# Reviewing a minibinder against Symmachiella FlgN

Target, FlgN protein from Symmachiella: METAKPQDNELLEHLESLERSLDVPLVPGELGQWLETVQSELESTVRVLRTCIESKHSKEFQQIGSEDPGLFGRVREMQQTDQENLQRSAVLLAKLAKLKPLADAVGADEKQLEKPIENVVKHGLEFVTEVRKQETVIDTWLLEAYDRDRGVGD

Starting minibinder, 92 residues: MSRYRRGPPAPRKERKRLAKKYIKHLEKQLKALKKGDISDEEYEKYEKVFKKVAAALLGMDPEEVEEMFSGKLTEEQLESLIRATKSYLEVL

Predicted structure:
């Protein structure tokens, strides 16, 4: 996809930045910094996500439901997905909070941290994917609601 | 007929309440560890409540809770969890 409006793409830019931080190769001696960077990017992304949920998504859900009451079930599903994505982020924050002190300790056993960090990468990339998917799903149903309201196929 | 509850995510007020409660229990446990006079029985009481609140806030089933919080958390881990939960509370 080419350019997006600056205001409309803030969430996508944060998701891309978080994704890049998760893809950085783990270098011995740098696990603490790696975890700190991922934690910071996740916190920033979650702030933007919450703002989108309370403003952008809330307005879009109102528009979908008002244009086509038959889509109320879809709106509820999308609302639930937003909350599930926030919950994914809370679990990730907890995982990172538990691991960072271990990585920062003098004489940290970096080999024992490899599996937990792989788990963070997997779930972090899943979070990015699910948030992107939700944006696409919302756009799809918004367009569907407008098409039905416009009386296409008279 | 068995009781079945399929719920949407808790209201924002309830999620904020749970996050604040989680922070309070983590802070209690941290204070007790710093004083160094907590009995095993008292620690288990704090741990039981803390795990319940964490499960409710994080949406974890009992197996996930036991895995994430297996063993005693260090003071550094408790401090780190408190900071992370406060950060999450700011976006709730």
């Amino acid at each position: 996809m080419e350019t997006a409006k600056p205001q409309d793409n803030e969430l996508l830019e944060h998701l891309e930045s978080l994704e890049r931080s998760l893809d950085v190769p783990l270098v011995p001696g740098e696990l603490g910094q790696w975890l700190e960077t991922v934690q910071s990017e996740l916190e920033s992304t979650v702030r933007v996500l919450r703002t989108c949920i309370e403003s952008k998504h809330s307005k879009e859900f109102q528009q979908i439901g008002s244009e086509d009451p038959g889509l109320f079930g879809r709106v509820r599903e999308m609302q639930q997905t937003d909350q599930e994505n926030l919950q994914r982020s809370a679990v990730l924050l907890a995982k990172l909070a538990k691991l960072k002190p271990l990585a920062d300790a003098v004489g940290a056993d970096e080999k024992q941290l490899e599996k937990p960090i792989e788990n963070v990468v997997k779930h972090g990339l899943e979070f990015v994917t699910e948030v992107r998917k939700q944006e696409t799903v919302i756009d799809t149903w918004l367009l569907e609601a407008y098409d039905r309201d416009r009386g296409v196929g008279d | 007929m068995s009781r079945y509850r399929r719920g949407p995510p808790a209201p924002r007020k309830e999620r904020k309440r749970l996050a604040k409660k989680y922070i309070k229990h983590l802070e209690k446990q941290l204070k007790a560890l710093k004083k160094g006079d907590i009995s095993d029985e008292e620690y288990e009481k704090y741990e039981k409540v803390f795990k319940k609140v964490a499960a409710a806030l994080l949406g974890m089933d009992p197996e996930e809770v036991e895995e994430m919080f297996s063993g005693k958390l260090t003071e550094e881990q408790l401090e780190s969890l408190i900071r992370a939960t406060k950060s999450y509370l700011e976006v709730l």

The site is helical. The target's A90, L93, A94 and A97 form a nonpolar strip, with Q83 and Q87 toward one end and K95, K98 and P101 toward the other. The binder faces it with helices 2, 3 and 4, while an early loop and helix 1 reach the target's Q83.

All structures here are models, and every binding outcome is predicted from them rather than measured. Each trial is compared with the parent sequence, the best design up to that point.

## The alanine strip and its edges

Consider F50Q with L58F, both in binder helix 2, which together are predicted to worsen binding greatly. In the parent, F50 has no lasting target contact and L58 rests against the target's A90. The variant cannot be placed reliably on the target, so neither mutation can be blamed individually.

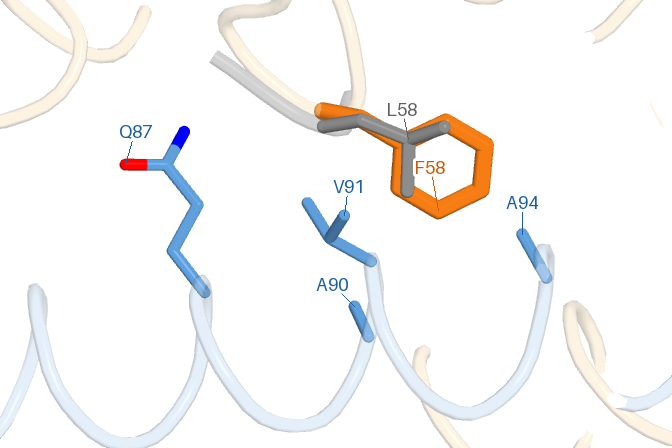
L58F beside the target's Q87, A90, V91 and A94, with the old side chain gray, the new one orange and target residues blue. Throughout, dashed lines are the polar contacts of just the one model drawn; a bond that most other predictions lack is treated as absent in the text.

The A84F variant, changed in binder helix 4, has a seemingly far lower predicted affinity than the parent. A84 only grazes the target's L93 and A97. A ring could in principle reach further, but on this parent the model finds no dependable arrangement.

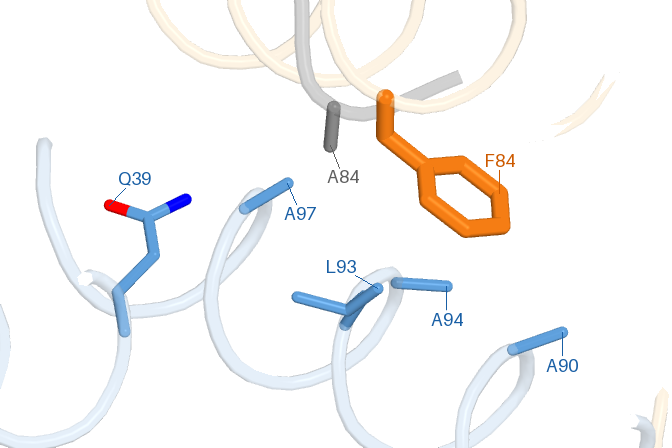
A84F with the target's Q39, A90, L93, A94 and A97.

Binding-wise, the P9E and E90N variant is predicted to be severely impaired. The binder's loop residue P9 lies against the target's Q83, and its E90, in helix 4, brushes the target's R47 and R50. Losing proline's rigidity or the acid near those arginines could matter, but no reliable complex emerges to tell.

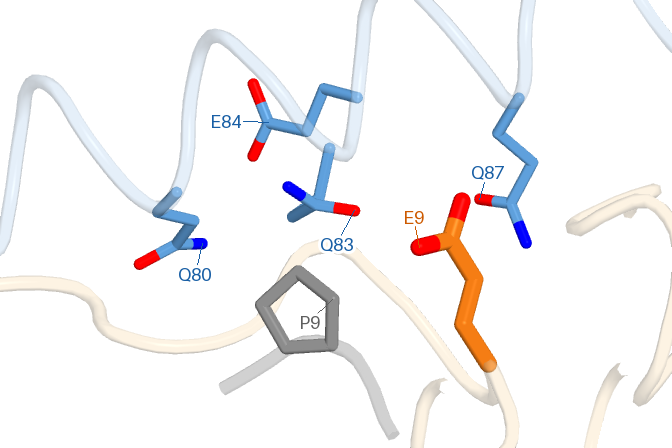
P9E, overlaid on the earlier design's pose, near the target's Q80, Q83, E84 and Q87.

Consider L58V, which sharply worsens modeled binding. The binder's placement becomes uncertain. Valine is shorter than leucine and less suited to a helix, so it may fail to maintain the contact with the target's A90.

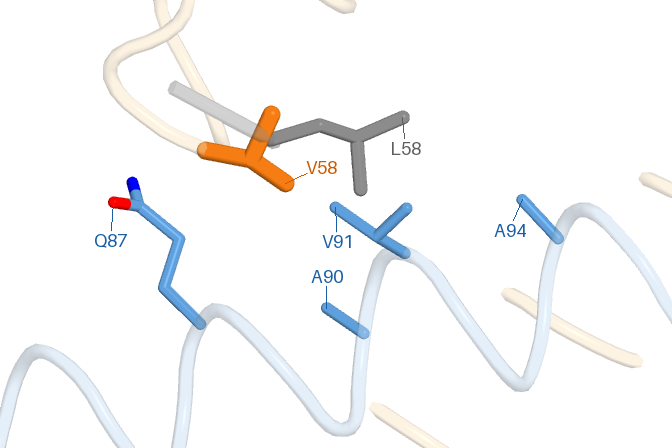
L58V, overlaid on the earlier design's pose, near the target's Q87, A90, V91 and A94.

With L58F and S80T together, predicted affinity falls far below the parent's. Binder S80, in helix 4, hydrogen-bonds to the backbone of the target's A97 and sits against A97 and P101. Threonine keeps the hydroxyl but adds a methyl that might crowd this spot, though the unresolved complex cannot separate that from the change at 58.

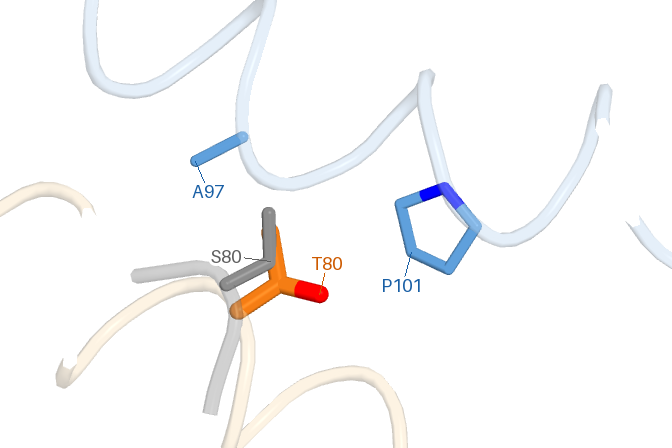
S80T beside the target's A97 and P101.

## The glutamine end and supporting positions

Binding-wise, A56M with F69L is predicted to be heavily impaired. Binder A56, in helix 2, only skims the target's Q87, and F69, in helix 3, only skims the target's K98. Such light contacts do not explain why the variant has no settled binding mode; the binder's own packing may be disturbed.

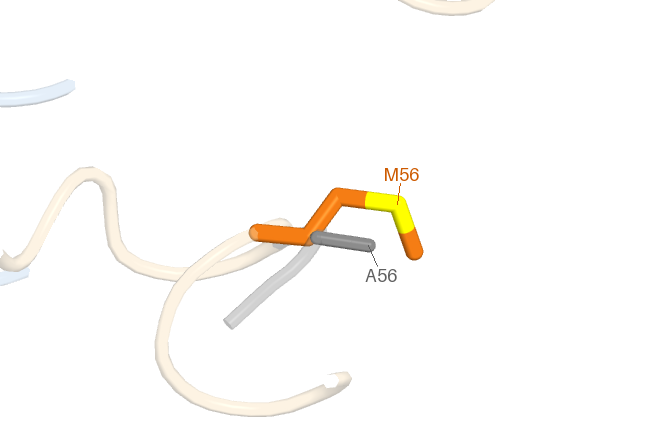
A56M, overlaid on the earlier design's pose, with no target residue close enough to draw.

Consider R15D in binder helix 1, which is expected to weaken binding drastically. R15 hydrogen-bonds to the target's Q83. Aspartate is much shorter and oppositely charged, so it probably cannot replace that bond, and no trustworthy complex results.

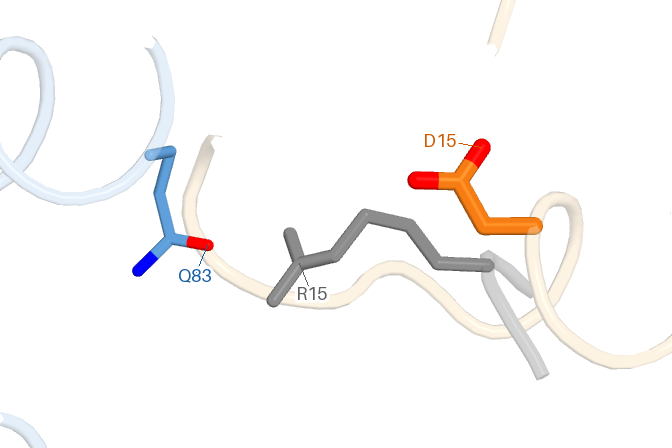
R15D, overlaid on the earlier design's pose, near the target's Q83.

The L58Q variant's predicted affinity appears far lower than the parent's. The model cannot dock it convincingly. Glutamine puts a polar amide where leucine meets the target's A90, whose methyl side chain offers it no hydrogen bond.

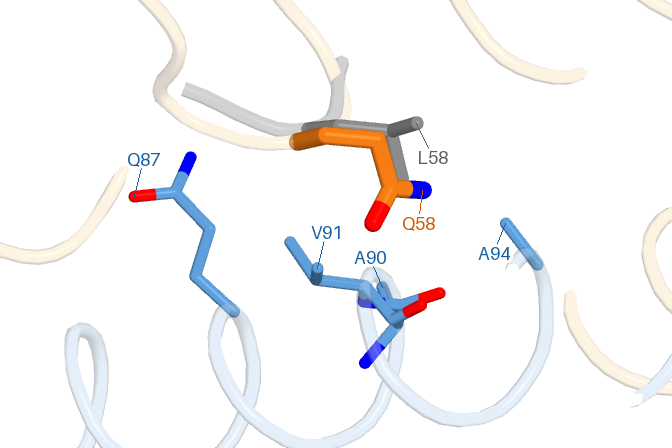
L58Q, overlaid on the earlier design's pose, near the target's Q87, A90, V91 and A94.

Binding-wise, F69A with A84S fares much worse in the prediction. The first mutation removes a binder ring at the fringe of the target's K98, and the second puts a hydroxyl beside the target's nonpolar L93 and A97. Either could contribute to the lack of a defined complex.

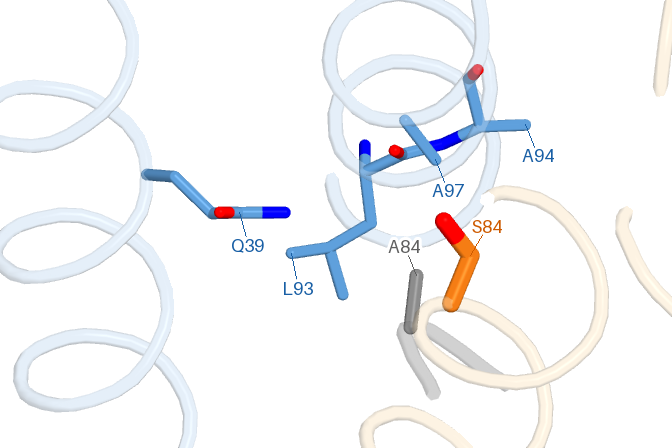
A84S, overlaid on the earlier design's pose, near the target's Q39, L93, A94 and A97.

Consider P9R, which greatly worsens predicted binding and leaves the binder's position unclear. Both replacements of P9 tried so far trade a rigid ring for a flexible, charged side chain. That suggests proline helps shape the loop against the target's Q83, although only this trial isolates the position.

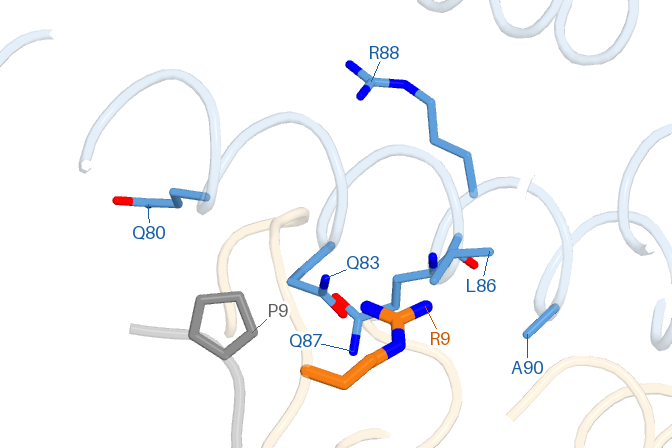
P9R, overlaid on the earlier design's pose, near the target's Q80, Q83, L86, Q87, R88 and A90.

For L57T with G59W, computed affinity is seemingly far below the parent's. The binder's L57 hydrogen-bonds through its backbone to the target's Q87, which the loop residue G59 lightly touches. A branched threonine and a bulky tryptophan could distort the end of helix 2, but there is no credible complex to inspect.

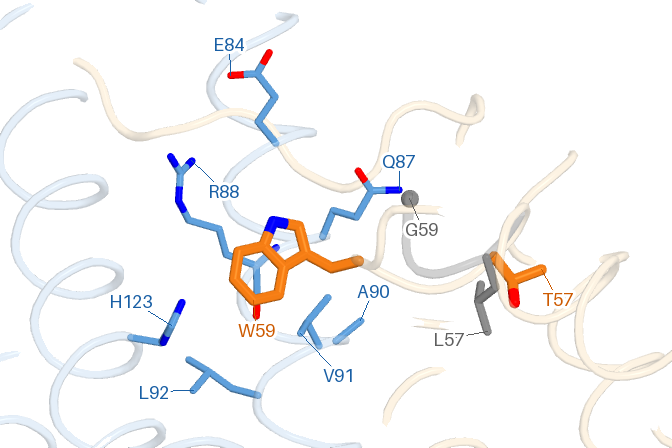
G59W and L57T, overlaid on the earlier design's pose, near the target's E84, Q87, R88, A90, V91, L92 and H123.

## The strip from A90 to K98

Binding-wise, L58F with A84F is predicted to be improved, and it becomes the parent sequence. Binder F58 keeps the contact with the target's A90 and extends to the target's V91. Where A84 hardly reached the strip, F84 lies across the target's A90, L93, A94 and A97. Small alanine side chains plausibly leave room for rings to settle against the helix.

Elsewhere, binder M60 now meets the target's V91 and binder E67 hydrogen-bonds to the target's N119. Binder R15 loses its bond to the target's Q83, while binder R12 gives up both a salt bridge to the target's E54 and an unfavorable approach to the target's R50. Because A84F alone scores poorly, as does L58F with other partners, the rings may depend on each other to support a shifted fit.

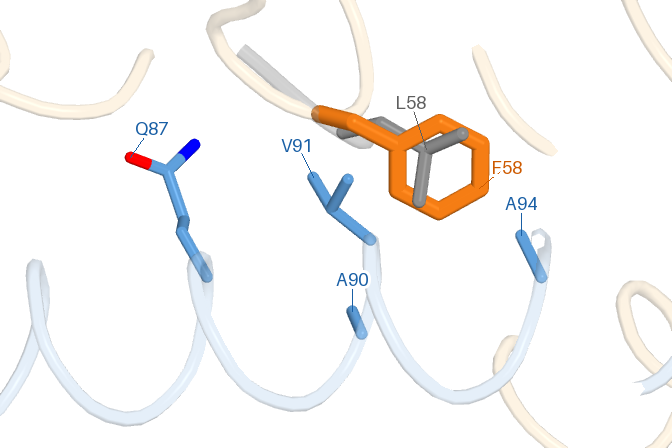
L58F with the target's Q87, A90, V91 and A94.

Consider M68F with E76A, which together improve predicted binding and are both carried forward. In binder helix 3, F68 lies against the target's A94, K95 and K98 and keeps a backbone hydrogen bond to K98, just as M68 does. In helix 4, A76 only brushes the target's P101, as E76 does. These unchanged contacts do not explain the gain. A ring may fit the lysines' hydrocarbon stems better, but neither mutation is isolated.

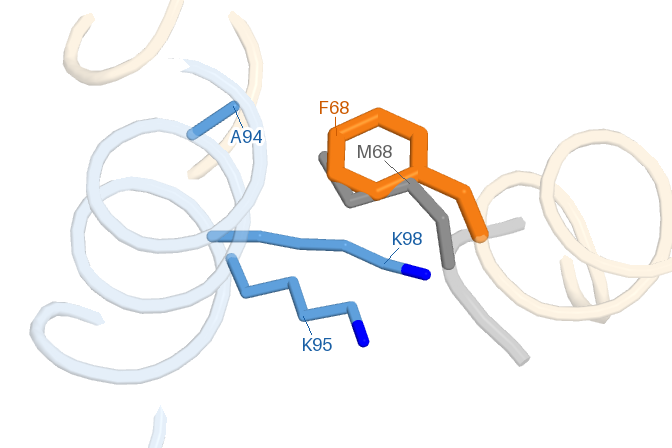
M68F with the target's A94, K95 and K98.

The F68E variant's modeled affinity is lower than the new parent's, so F68 stays. Glutamate forms a salt bridge with the target's K95, still lies against it and keeps the backbone bond to K98, but loses the packing on A94 and K98. Binder L81 gains contact with the target's A94, while binder Q77 stops resting on the target's P101. Nonpolar coverage here appears to be worth more than a charge pair.

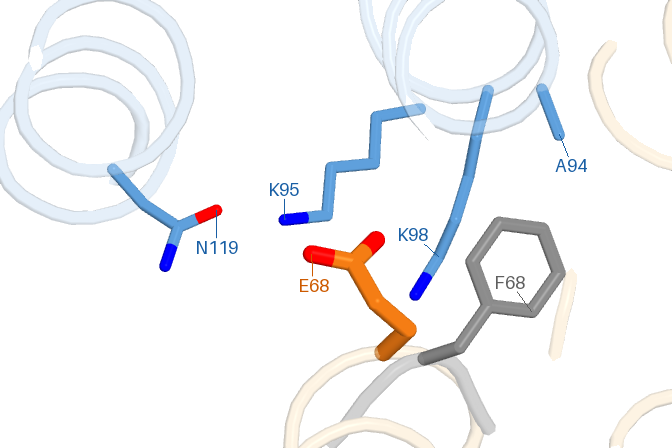
F68E with the target's A94, K95, K98 and N119.

Binding-wise, L81A in binder helix 4 is predicted to be badly impaired, with no stable placement. In this parent, L81 makes only glancing contact with the target's A94, A97 and K98, too little to explain the loss. It may instead brace the binder's surrounding interface residues.

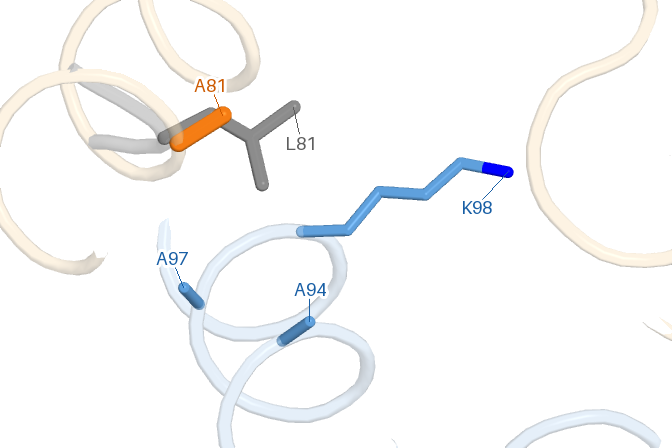
L81A, overlaid on the earlier design's pose, near the target's A94, A97 and K98.

Consider F68Y with F84L, a pair expected to worsen binding greatly. Tyrosine adds a hydroxyl to the binder ring that lies on the target's A94, K95 and K98, while leucine offers less flat surface to the target's L93, A94 and A97. The complex is too uncertain to show which matters.

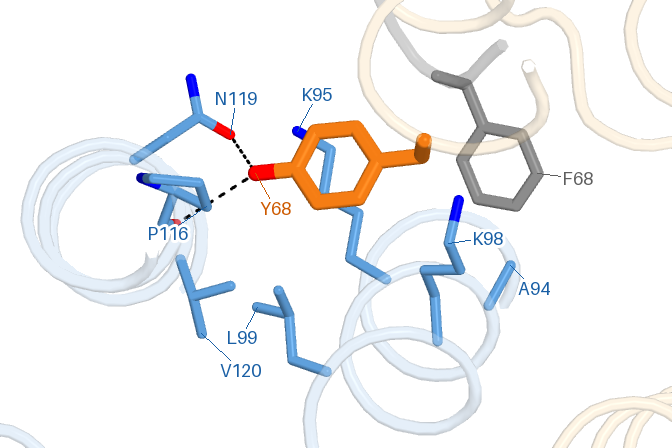
F68Y with the target's A94, K95, K98, L99, P116, N119 and V120.

## Helix 2 away from the contact surface

With F50Q alone, predicted affinity is seemingly higher than the parent's, and the mutation is kept. Neither residue at binder position 50 holds a consistent target contact, so any effect is presumably indirect. The same mutation fares very poorly alongside L58F in the first trial, which suggests that its value depends on the surrounding sequence.

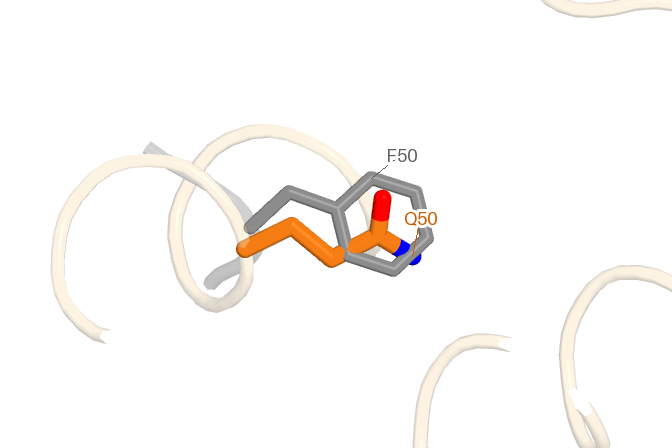
F50Q, with no target residue close enough to draw.

## The resulting interface

The best design carries F50Q, L58F, M68F, E76A and A84F. It is predicted to bind far better than the starting design, with a confidently modeled interface.

Its sequence: MSRYRRGPPAPRKERKRLAKKYIKHLEKQLKALKKGDISDEEYEKYEKVQKKVAAALFGMDPEEVEEFFSGKLTEAQLESLIRFTKSYLEVL

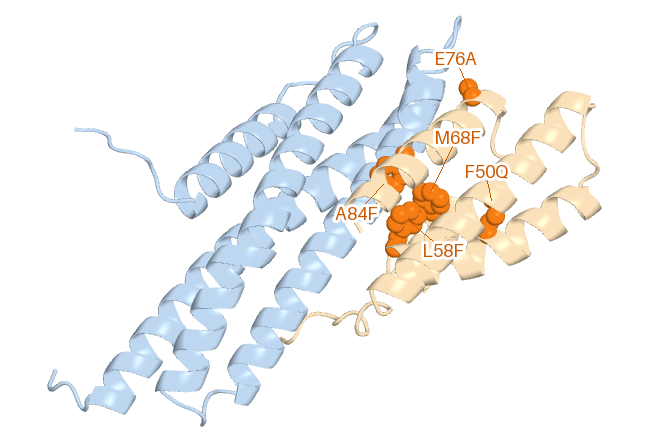
The whole final complex, with the target pale blue, the binder pale orange and side chains that differ from the start shown as orange spheres.

The predictions favor broad nonpolar coverage of the target's alanine strip. Binder F58 covers A90 and A94, F84 covers L93, A94 and A97, and Y88 adds contact with A90. Binder F68 extends this surface from A94 onto the target's K95 and K98. The phenylalanines at 58 and 84 are best treated as a pair.

Polar residues secure the edges. Binder Q77 and S80 hydrogen-bond to the target's backbone at K98 and A97, respectively, and both rest on P101, while binder L73 also meets K98. At the other end, binder R5 hydrogen-bonds to the target's T81 and forms a salt bridge with its E84. Binder R6 and P9 lie against the target's Q87, with P9 also on Q83, and binder V91 meets the target's R50.

The models argue against valine or glutamine at binder position 58, an acid at 15 or 68, a charged replacement for P9, and trimming L81 to alanine. Several of these are tested only on the starting sequence, so a mutation may deserve another look once its neighbors change.